Student: The target is a phage tail protein from Rhodobacterales: MTQLVLNALTDHYNRLRLQCYVVPGITQADGGPLEIYYDPPTNAQGNEIQTRAKGNTALTTLYTVLLLAKDKDGNRLFDDSAGTVQALTENVPGRVLTGIAAAIMTFSDGAKLGNSSSPAPTPDLSTG

The starting antibody Fv is: VH: EVQLLESGGGLVQPGGSLRLSCAASGFTFSSSSMSWVRQAPGKGLEWVSAIDGSGGSTYYADSVKGRFTISRDNSKNTLYLQMNSLRAEDTAVYYCAKGKFQFDYWGQGTLVTVSS VL: DIQMTQSPSSLSASVGDRVTITCRASQSIYNRLNWYQQKPGKAPKLLIYAASILQSGVPSRFSGSGSGTDFTLTISSLQPEDFATYYCQQFDFRSGSTFGQGTKVEIK

Structure prediction before any mutation:
Amino acid sequence: MTQLVLNALTDHYNRLRLQCYVVPGITQADGGPLEIYYDPPTNAQGNEIQTRAKGNTALTTLYTVLLLAKDKDGNRLFDDSAGTVQALTENVPGRVLTGIAAAIMTFSDGAKLGNSSSPAPTPDLSTG
Amino acid sequence: EVQLLESGGGLVQPGGSLRLSCAASGFTFSSSSMSWVRQAPGKGLEWVSAIDGSGGSTYYADSVKGRFTISRDNSKNTLYLQMNSLRAEDTAVYYCAKGKFQFDYWGQGTLVTVSS
Amino acid sequence: DIQMTQSPSSLSASVGDRVTITCRASQSIYNRLNWYQQKPGKAPKLLIYAASILQSGVPSRFSGSGSGTDFTLTISSLQPEDFATYYCQQFDFRSGSTFGQGTKVEIK
Repeated sequence: MTQLVLNALTDHYNRLRLQCYVVPGITQADGGPLEIYYDPPTNAQGNEIQTRAKGNTALTTLYTVLLLAKDKDGNRLFDDSAGTVQALTENVPGRVLTGIAAAIMTFSDGAKLGNSSSPAPTPDLSTG
Repeated sequence: EVQLLESGGGLVQPGGSLRLSCAASGFTFSSSSMSWVRQAPGKGLEWVSAIDGSGGSTYYADSVKGRFTISRDNSKNTLYLQMNSLRAEDTAVYYCAKGKFQFDYWGQGTLVTVSS
Repeated sequence: DIQMTQSPSSLSASVGDRVTITCRASQSIYNRLNWYQQKPGKAPKLLIYAASILQSGVPSRFSGSGSGTDFTLTISSLQPEDFATYYCQQFDFRSGSTFGQGTKVEIK
């Protein structure tokens, strides 16, 4: 019973991995859209974000993006260096970071054209 | 310009072994995941194996697990596929592809024929 | 186990026609779907990723749509160089990638 339920929950998680969010209005040097890939946040990742943010909302947004934003191969986009933290804090508009963090935290079926910001509701425990 | 060039294909009897190579250039090889994808004559595409940039994580399709080994030498910008215990159904053109989940660059392929 | 069903398996069309190819996943894959073009004797070429994003250098007559389980590749005005087989591909962290069986497009 425990292992069958764990397998089902883990299979569900794996099918939700590597969703793509297209950042509105930003293009890369090759003219293509800026894509951020992400997995559904786990409880462990949420705990790490809260530990680093120490209850500060702006830092929660920052560490959500820093720790959870990924490239198309599933690797983290950002390292923990002071230069990276400073650039995200000082040289990126807060609304852009908030948009990325919101996409990550809502992760559900808003994946049309990759630039959707229409998050699905949080998971419903009654549908388990 | 990204270039991928496979080699090492040929004719082999069932149960035999071959080692495929893929020479890579035009990108930072050690930062990129790589895959092998095959295509049996007249058939569709089948993903075979993938390896992360460092070589620390490897992935295999169920049809080849335990028989094939993917590896890389980042000092030589070369991807490898060691194929053991070959079967007739392994007959295919084998493509080297850049990426783990999205294959944005492909080599021209090398033909492996497994026949008695 | 995600199965990809691609349709039609082949079609014939004239230059200038609108061509639509569909791909259906057995379970929701959100936007984790790519489209490839393969010409005879050549390696595949990535056309579209994340269901709808056009790869650099791909003509704008190609477009992708859909999410969840039902996906469509559209060629708005077929050109002679579009003679090829088209594959959809999903990916999954546990089982890797699965390709559709392909759709051969023949120019009349």

Where do they meet?

Tutor: The heavy chain faces the target loop bearing K72 and D73, while the light chain covers D11 to L18 and reaches E35. Target residues have no prefix; antibody residues take H: or L:, numbered sequentially along each chain. Structures and outcomes alike are computed, so each verdict comes from a prediction, not an assay.

Student: L:F91 rests against L18. What does L:F91E do?

Tutor: Predicted binding is reduced, and no reliable pose emerges. A charged carboxylate is probably a poor partner for leucine.

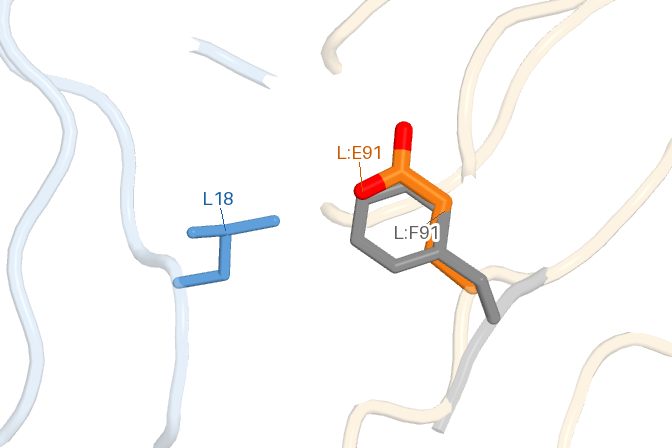
L:F91E is overlaid on the earlier pose beside L18, with the old side chain gray, the new one orange and target residues blue. Here and below, any dashes link polar atoms that lie close in one sampled model; some don't hold up in repeat predictions, and the text doesn't count them.

Student: H:K100 lies against D73 and hydrogen-bonds with it. What about H:K100S?

Tutor: That is expected to hurt. The pose becomes uncertain; serine may be too short to replace lysine's contact.

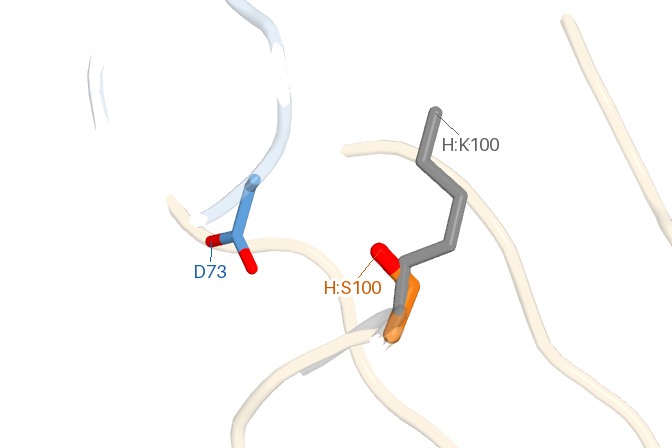
H:K100S is shown with D73.

Student: And H:F101R + H:Q102R + L:Y30G? H:F101 touches L18 and D73, H:Q102 touches K72 and hydrogen-bonds to Y37, and L:Y30 meets S108.

Tutor: Together they reduce predicted binding and leave the placement unclear. Two arginines near K72 could be repelled, but no single mutation can be blamed.

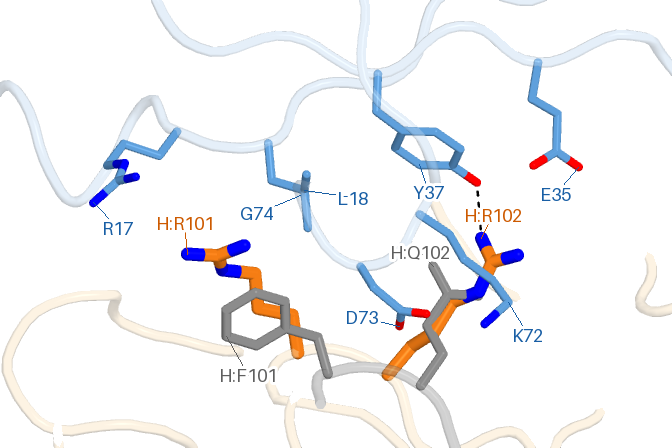
H:F101R + H:Q102R appear among L18, Y37, K72 and D73.

Student: L:R32 leans on R15 and hydrogen-bonds to the R15 and R17 backbone. How does L:R32M fare?

Tutor: Predicted binding is reduced, without a dependable pose. Methionine is long but cannot donate those hydrogen bonds, which likely matters.

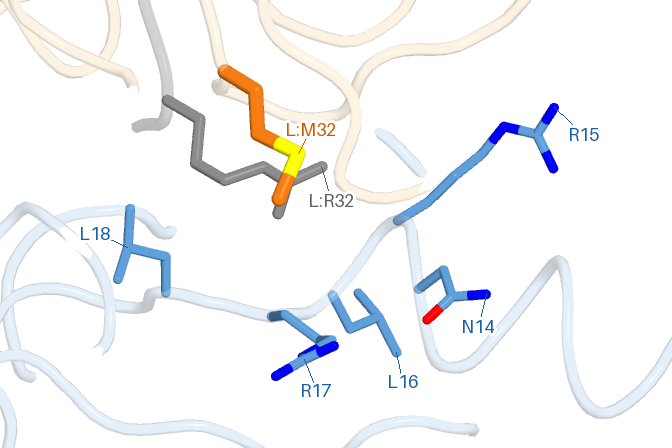
L:R32M is shown beside N14 through L18.

Student: What if L:Y30W enlarges the ring that touches S108?

Tutor: It is expected to hurt. The indole may fit poorly, though the structure is too uncertain to tell.

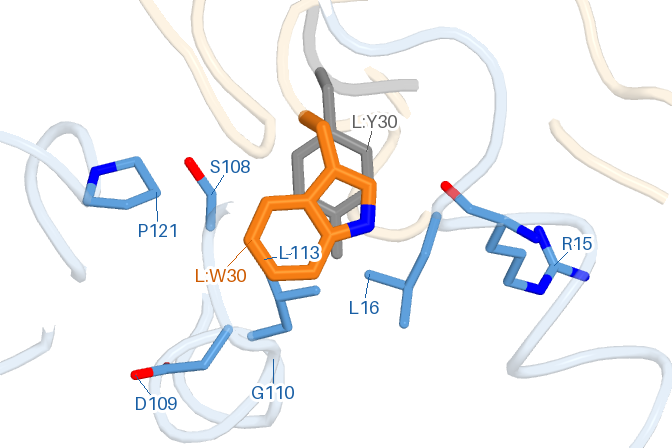
L:Y30W appears with R15, L16 and S108.

Student: What about H:K100N + H:D104V + L:A50G? H:K100 holds D73, while H:D104 grazes K72 and L:A50 grazes C20.

Tutor: This mutant has reduced predicted binding and no settled pose. Shortening H:K100 may contribute, as with serine, but the effects cannot be separated.

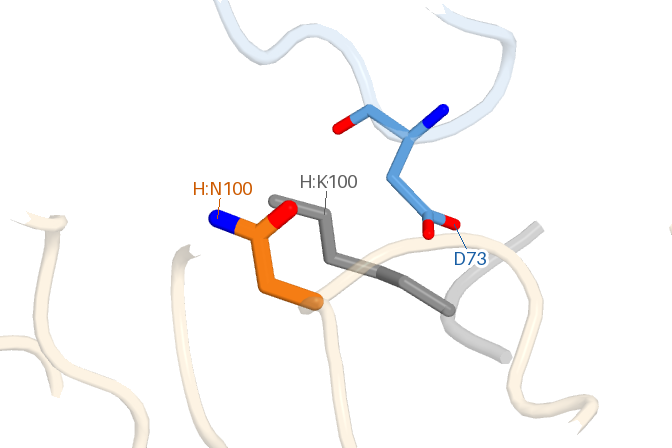
H:K100N is drawn next to D73.

Student: And H:D104T + L:R32Y + L:F93Y? The first residue skims K72, the second bonds to the R15 and R17 backbone, and the third covers R17 and L18.

Tutor: Predicted binding is reduced, so the starting design remains the current lead. The new contacts are unresolved; losing arginine's hydrogen bonds is one possible cause.

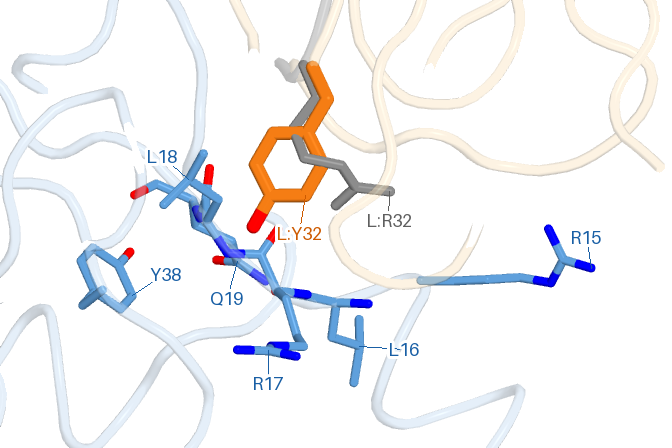
L:R32Y is overlaid on the earlier pose near R15, R17 and L18.

Student: H:S32 has no consistent target contact. What happens with H:S32Y?

Tutor: Predicted binding is improved, making this the current lead. Tyrosine only brushes D71 and N75, but the antibody shifts, gaining backbone hydrogen bonds from H:S33 to N75 and from H:F101 and H:Q102 to D73. H:K100 loses some contact with D73, and H:K98 no longer sits near the like-charged K72. The benefit probably comes from this reseating.

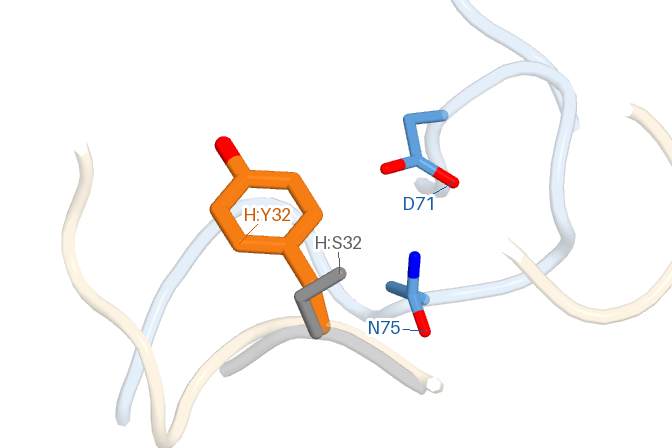
H:S32Y is shown with D71 and N75, the old binder overlaid on the new pose.

Student: L:F93 now lies across N14, R17 and L18. What does L:F93D do?

Tutor: It is expected to hurt badly. No trustworthy pose remains, plausibly because a small, charged residue cannot cover the surface the ring did.

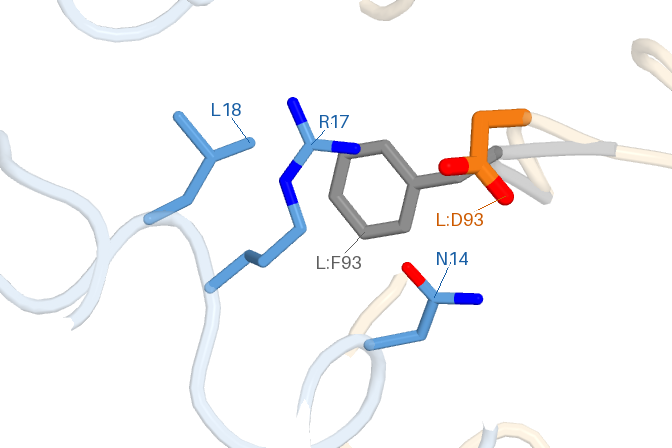
L:F93D is overlaid on the earlier pose beside N14, R17 and L18.

Student: H:G99 just reaches D73. How about H:G99K?

Tutor: Predicted binding is sharply reduced, and the placement is unclear. Despite the acid nearby, there may be no room for lysine, or the binder loop may need glycine's flexibility.

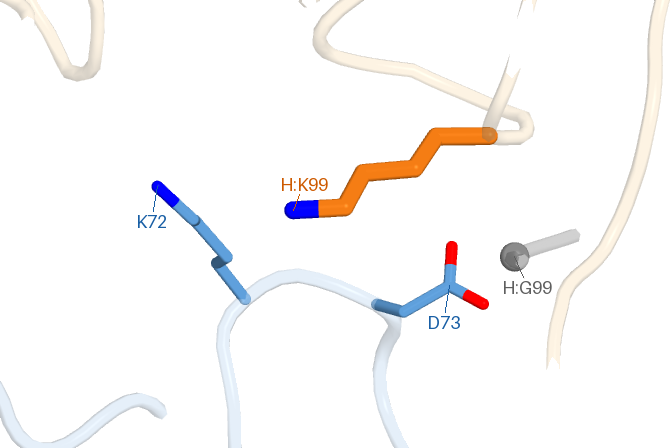
H:G99K appears with K72 and D73.

Student: H:S33 hydrogen-bonds to N75 through both backbone and side chain. What about H:S33G?

Tutor: That is expected to help, and it joins H:S32Y in the current lead. The backbone bond survives, H:K100 settles against D73 again, and H:F101 leaves L18. The hydroxyl seems dispensable, though these contacts do not clearly explain the gain.

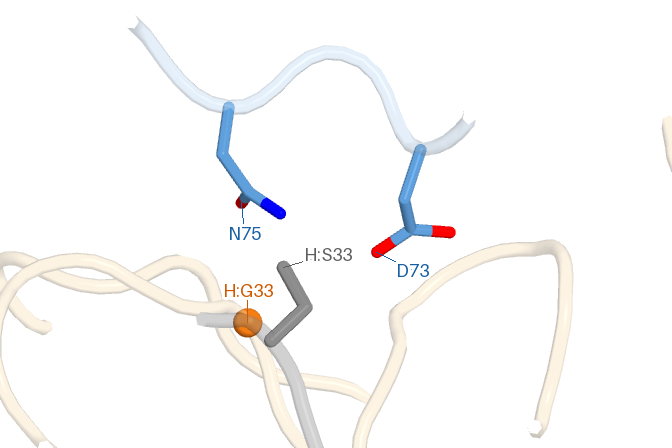
H:S33G is drawn with D73 and N75.

Student: H:F101 touches D73 and bonds to it through its backbone. How does H:F101I fare?

Tutor: Predicted binding is greatly reduced. Isoleucine touches both L18 and D73, but the pose moves. H:S31 gains a backbone bond to N75 and L:Y30 meets Q19, while hydrogen bonds from H:G33 to N75, H:Q102 to D73 and L:S56 to D30 disappear. Those losses probably outweigh the gains.

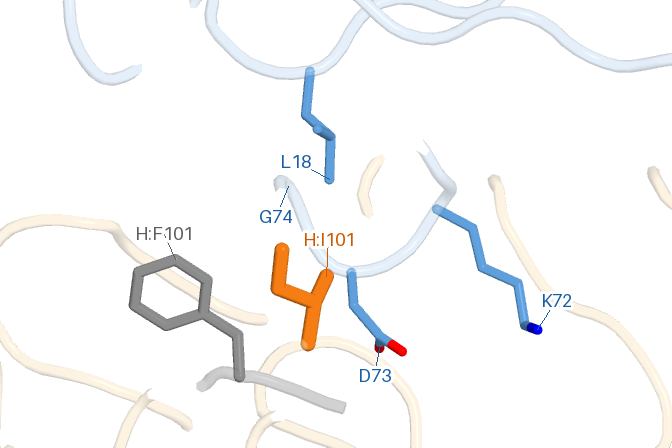
H:F101I is shown among L18, K72, D73 and G74.

Student: What about H:G33N + H:F101I + H:Q102L? The old backbones bond to N75, D73 and D73 respectively, and H:Q102 also touches K72 and bonds to its backbone.

Tutor: Predicted binding is improved, and all three enter the current lead. Their backbone bonds persist, while H:N33 adds side-chain hydrogen bonds to D73 and N75. H:I101 fits against L18 and D73, H:L102 against K72, and H:Y32 against N75. Some contacts go, including a salt bridge from H:D104 to K72. Since isoleucine alone was unfavorable, its companions may keep the loop seated, but neither can be credited individually.

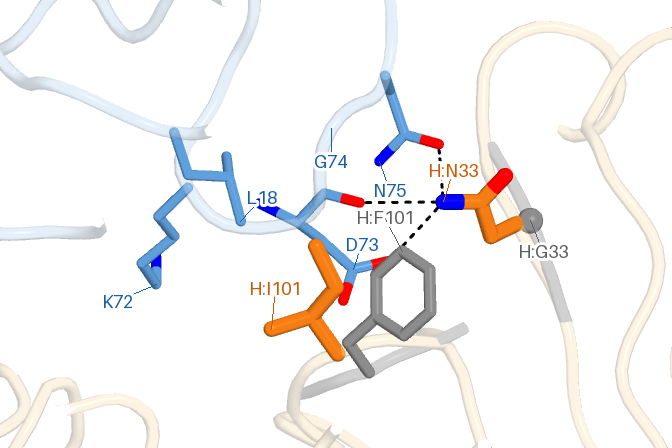
H:G33N + H:F101I appear with L18, D73 and N75.

Student: L:F93 still spans N14, R17 and L18. What does L:F93V do?

Tutor: It is expected to hurt considerably. Valine makes no lasting contact, the antibody shifts, and L:Y49 loses its hydrogen bond to E35. Being nonpolar seems insufficient without the ring's reach.

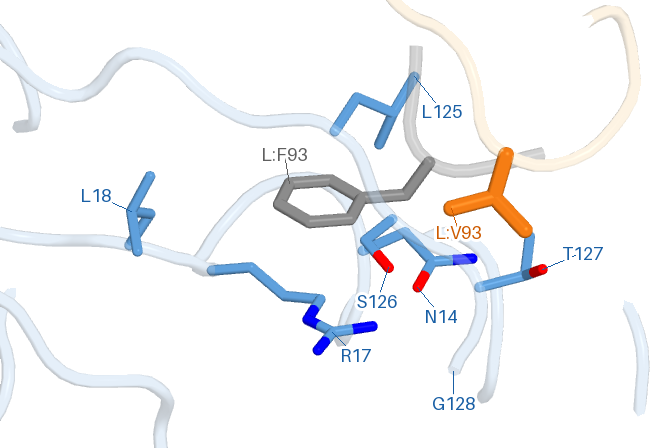
L:F93V is shown with N14, R17 and L18.

Student: And H:N33H + L:Y49V + L:F93Y? H:N33 bonds to D73 and N75, L:Y49 bonds to E35 and touches K72, and L:F93 covers that same patch.

Tutor: Predicted binding is strongly reduced, with no credible pose. Histidine may disrupt asparagine's network, and valine lacks tyrosine's hydroxyl, but each mutation's share is unknown.

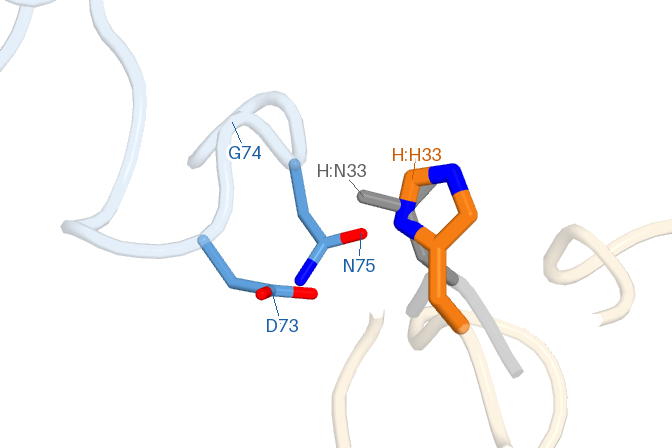
H:N33H is drawn beside D73, G74 and N75.

Student: H:L102 lies along K72, its backbone bonded to D73. What about H:L102K?

Tutor: That greatly reduces predicted binding. The pose is unresolved, but repulsion from K72 is plausible and fits the earlier mutant with arginine here.

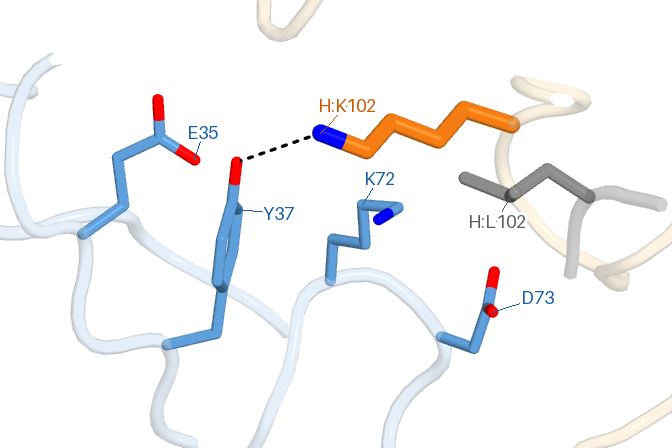
H:L102K appears with E35, Y37, K72 and D73.

Student: How about L:Y30H + L:R32S + L:Y49E? L:Y30 touches R15, L:R32 bonds to the N14, R15 and R17 backbone, and L:Y49 contacts E35 and K72.

Tutor: The combination is expected to hurt. In a shifted pose, L:E49 forms a salt bridge with K72, but L:H30 and L:S32 lose steady contact, and H:L102 moves from K72 onto D73. The new charge pair apparently cannot repay the losses.

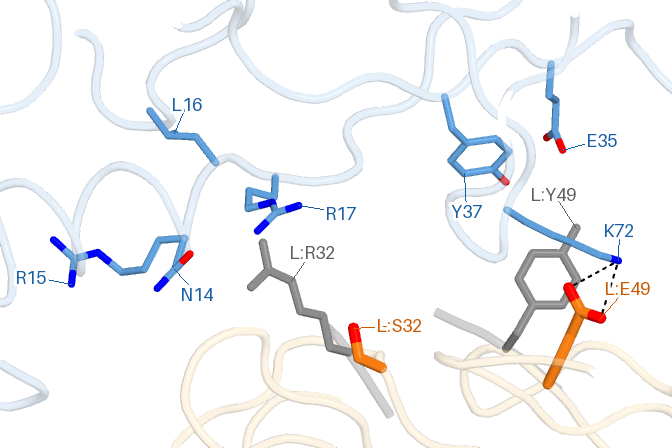
L:R32S + L:Y49E are shown with N14, R15, R17, E35 and K72.

Student: Which design is best overall?

Tutor: The one carrying H:S32Y + H:S33N + H:F101I + H:Q102L, with much improved predicted binding over the start and a confidently modelled interface: VH: EVQLLESGGGLVQPGGSLRLSCAASGFTFSSYNMSWVRQAPGKGLEWVSAIDGSGGSTYYADSVKGRFTISRDNSKNTLYLQMNSLRAEDTAVYYCAKGKILFDYWGQGTLVTVSS VL: DIQMTQSPSSLSASVGDRVTITCRASQSIYNRLNWYQQKPGKAPKLLIYAASILQSGVPSRFSGSGSGTDFTLTISSLQPEDFATYYCQQFDFRSGSTFGQGTKVEIK

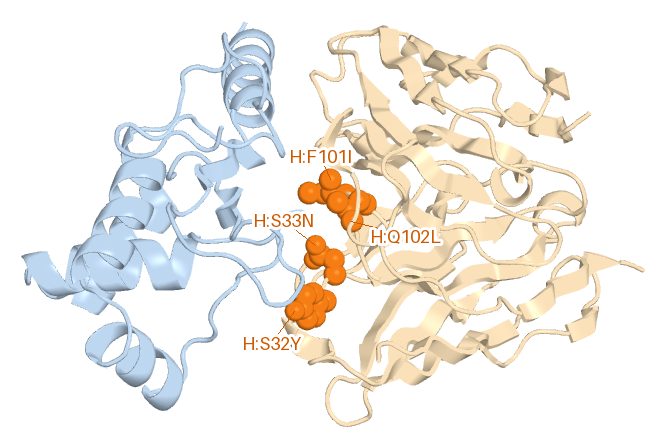
The final complex shows the target pale blue, the binder pale orange and side chains that differ from the start as orange spheres.

Student: What does this target want from a binder?

Tutor: The predictions favor gripping the K72 to N75 loop with backbone hydrogen bonds from H:K100, H:I101 and H:L102 to D73. They favor tyrosine at H:32 and, as a set, a hydrogen-bonding asparagine at H:33 with aliphatic side chains at H:101 and H:102.

On the light chain, they favor phenylalanine at L:93 over N14, R17 and L18, and arginine at L:32 to bond with the target backbone. The best design also keeps L:Y49 on E35, L:S56 on D30 and L:R94 on D11, though none is tested alone.

They disfavor acids at L:91 or L:93, a small residue at L:93, lysine at H:99, positive charge at H:102, tryptophan at L:30, shortening H:K100, and introducing H:F101I by itself.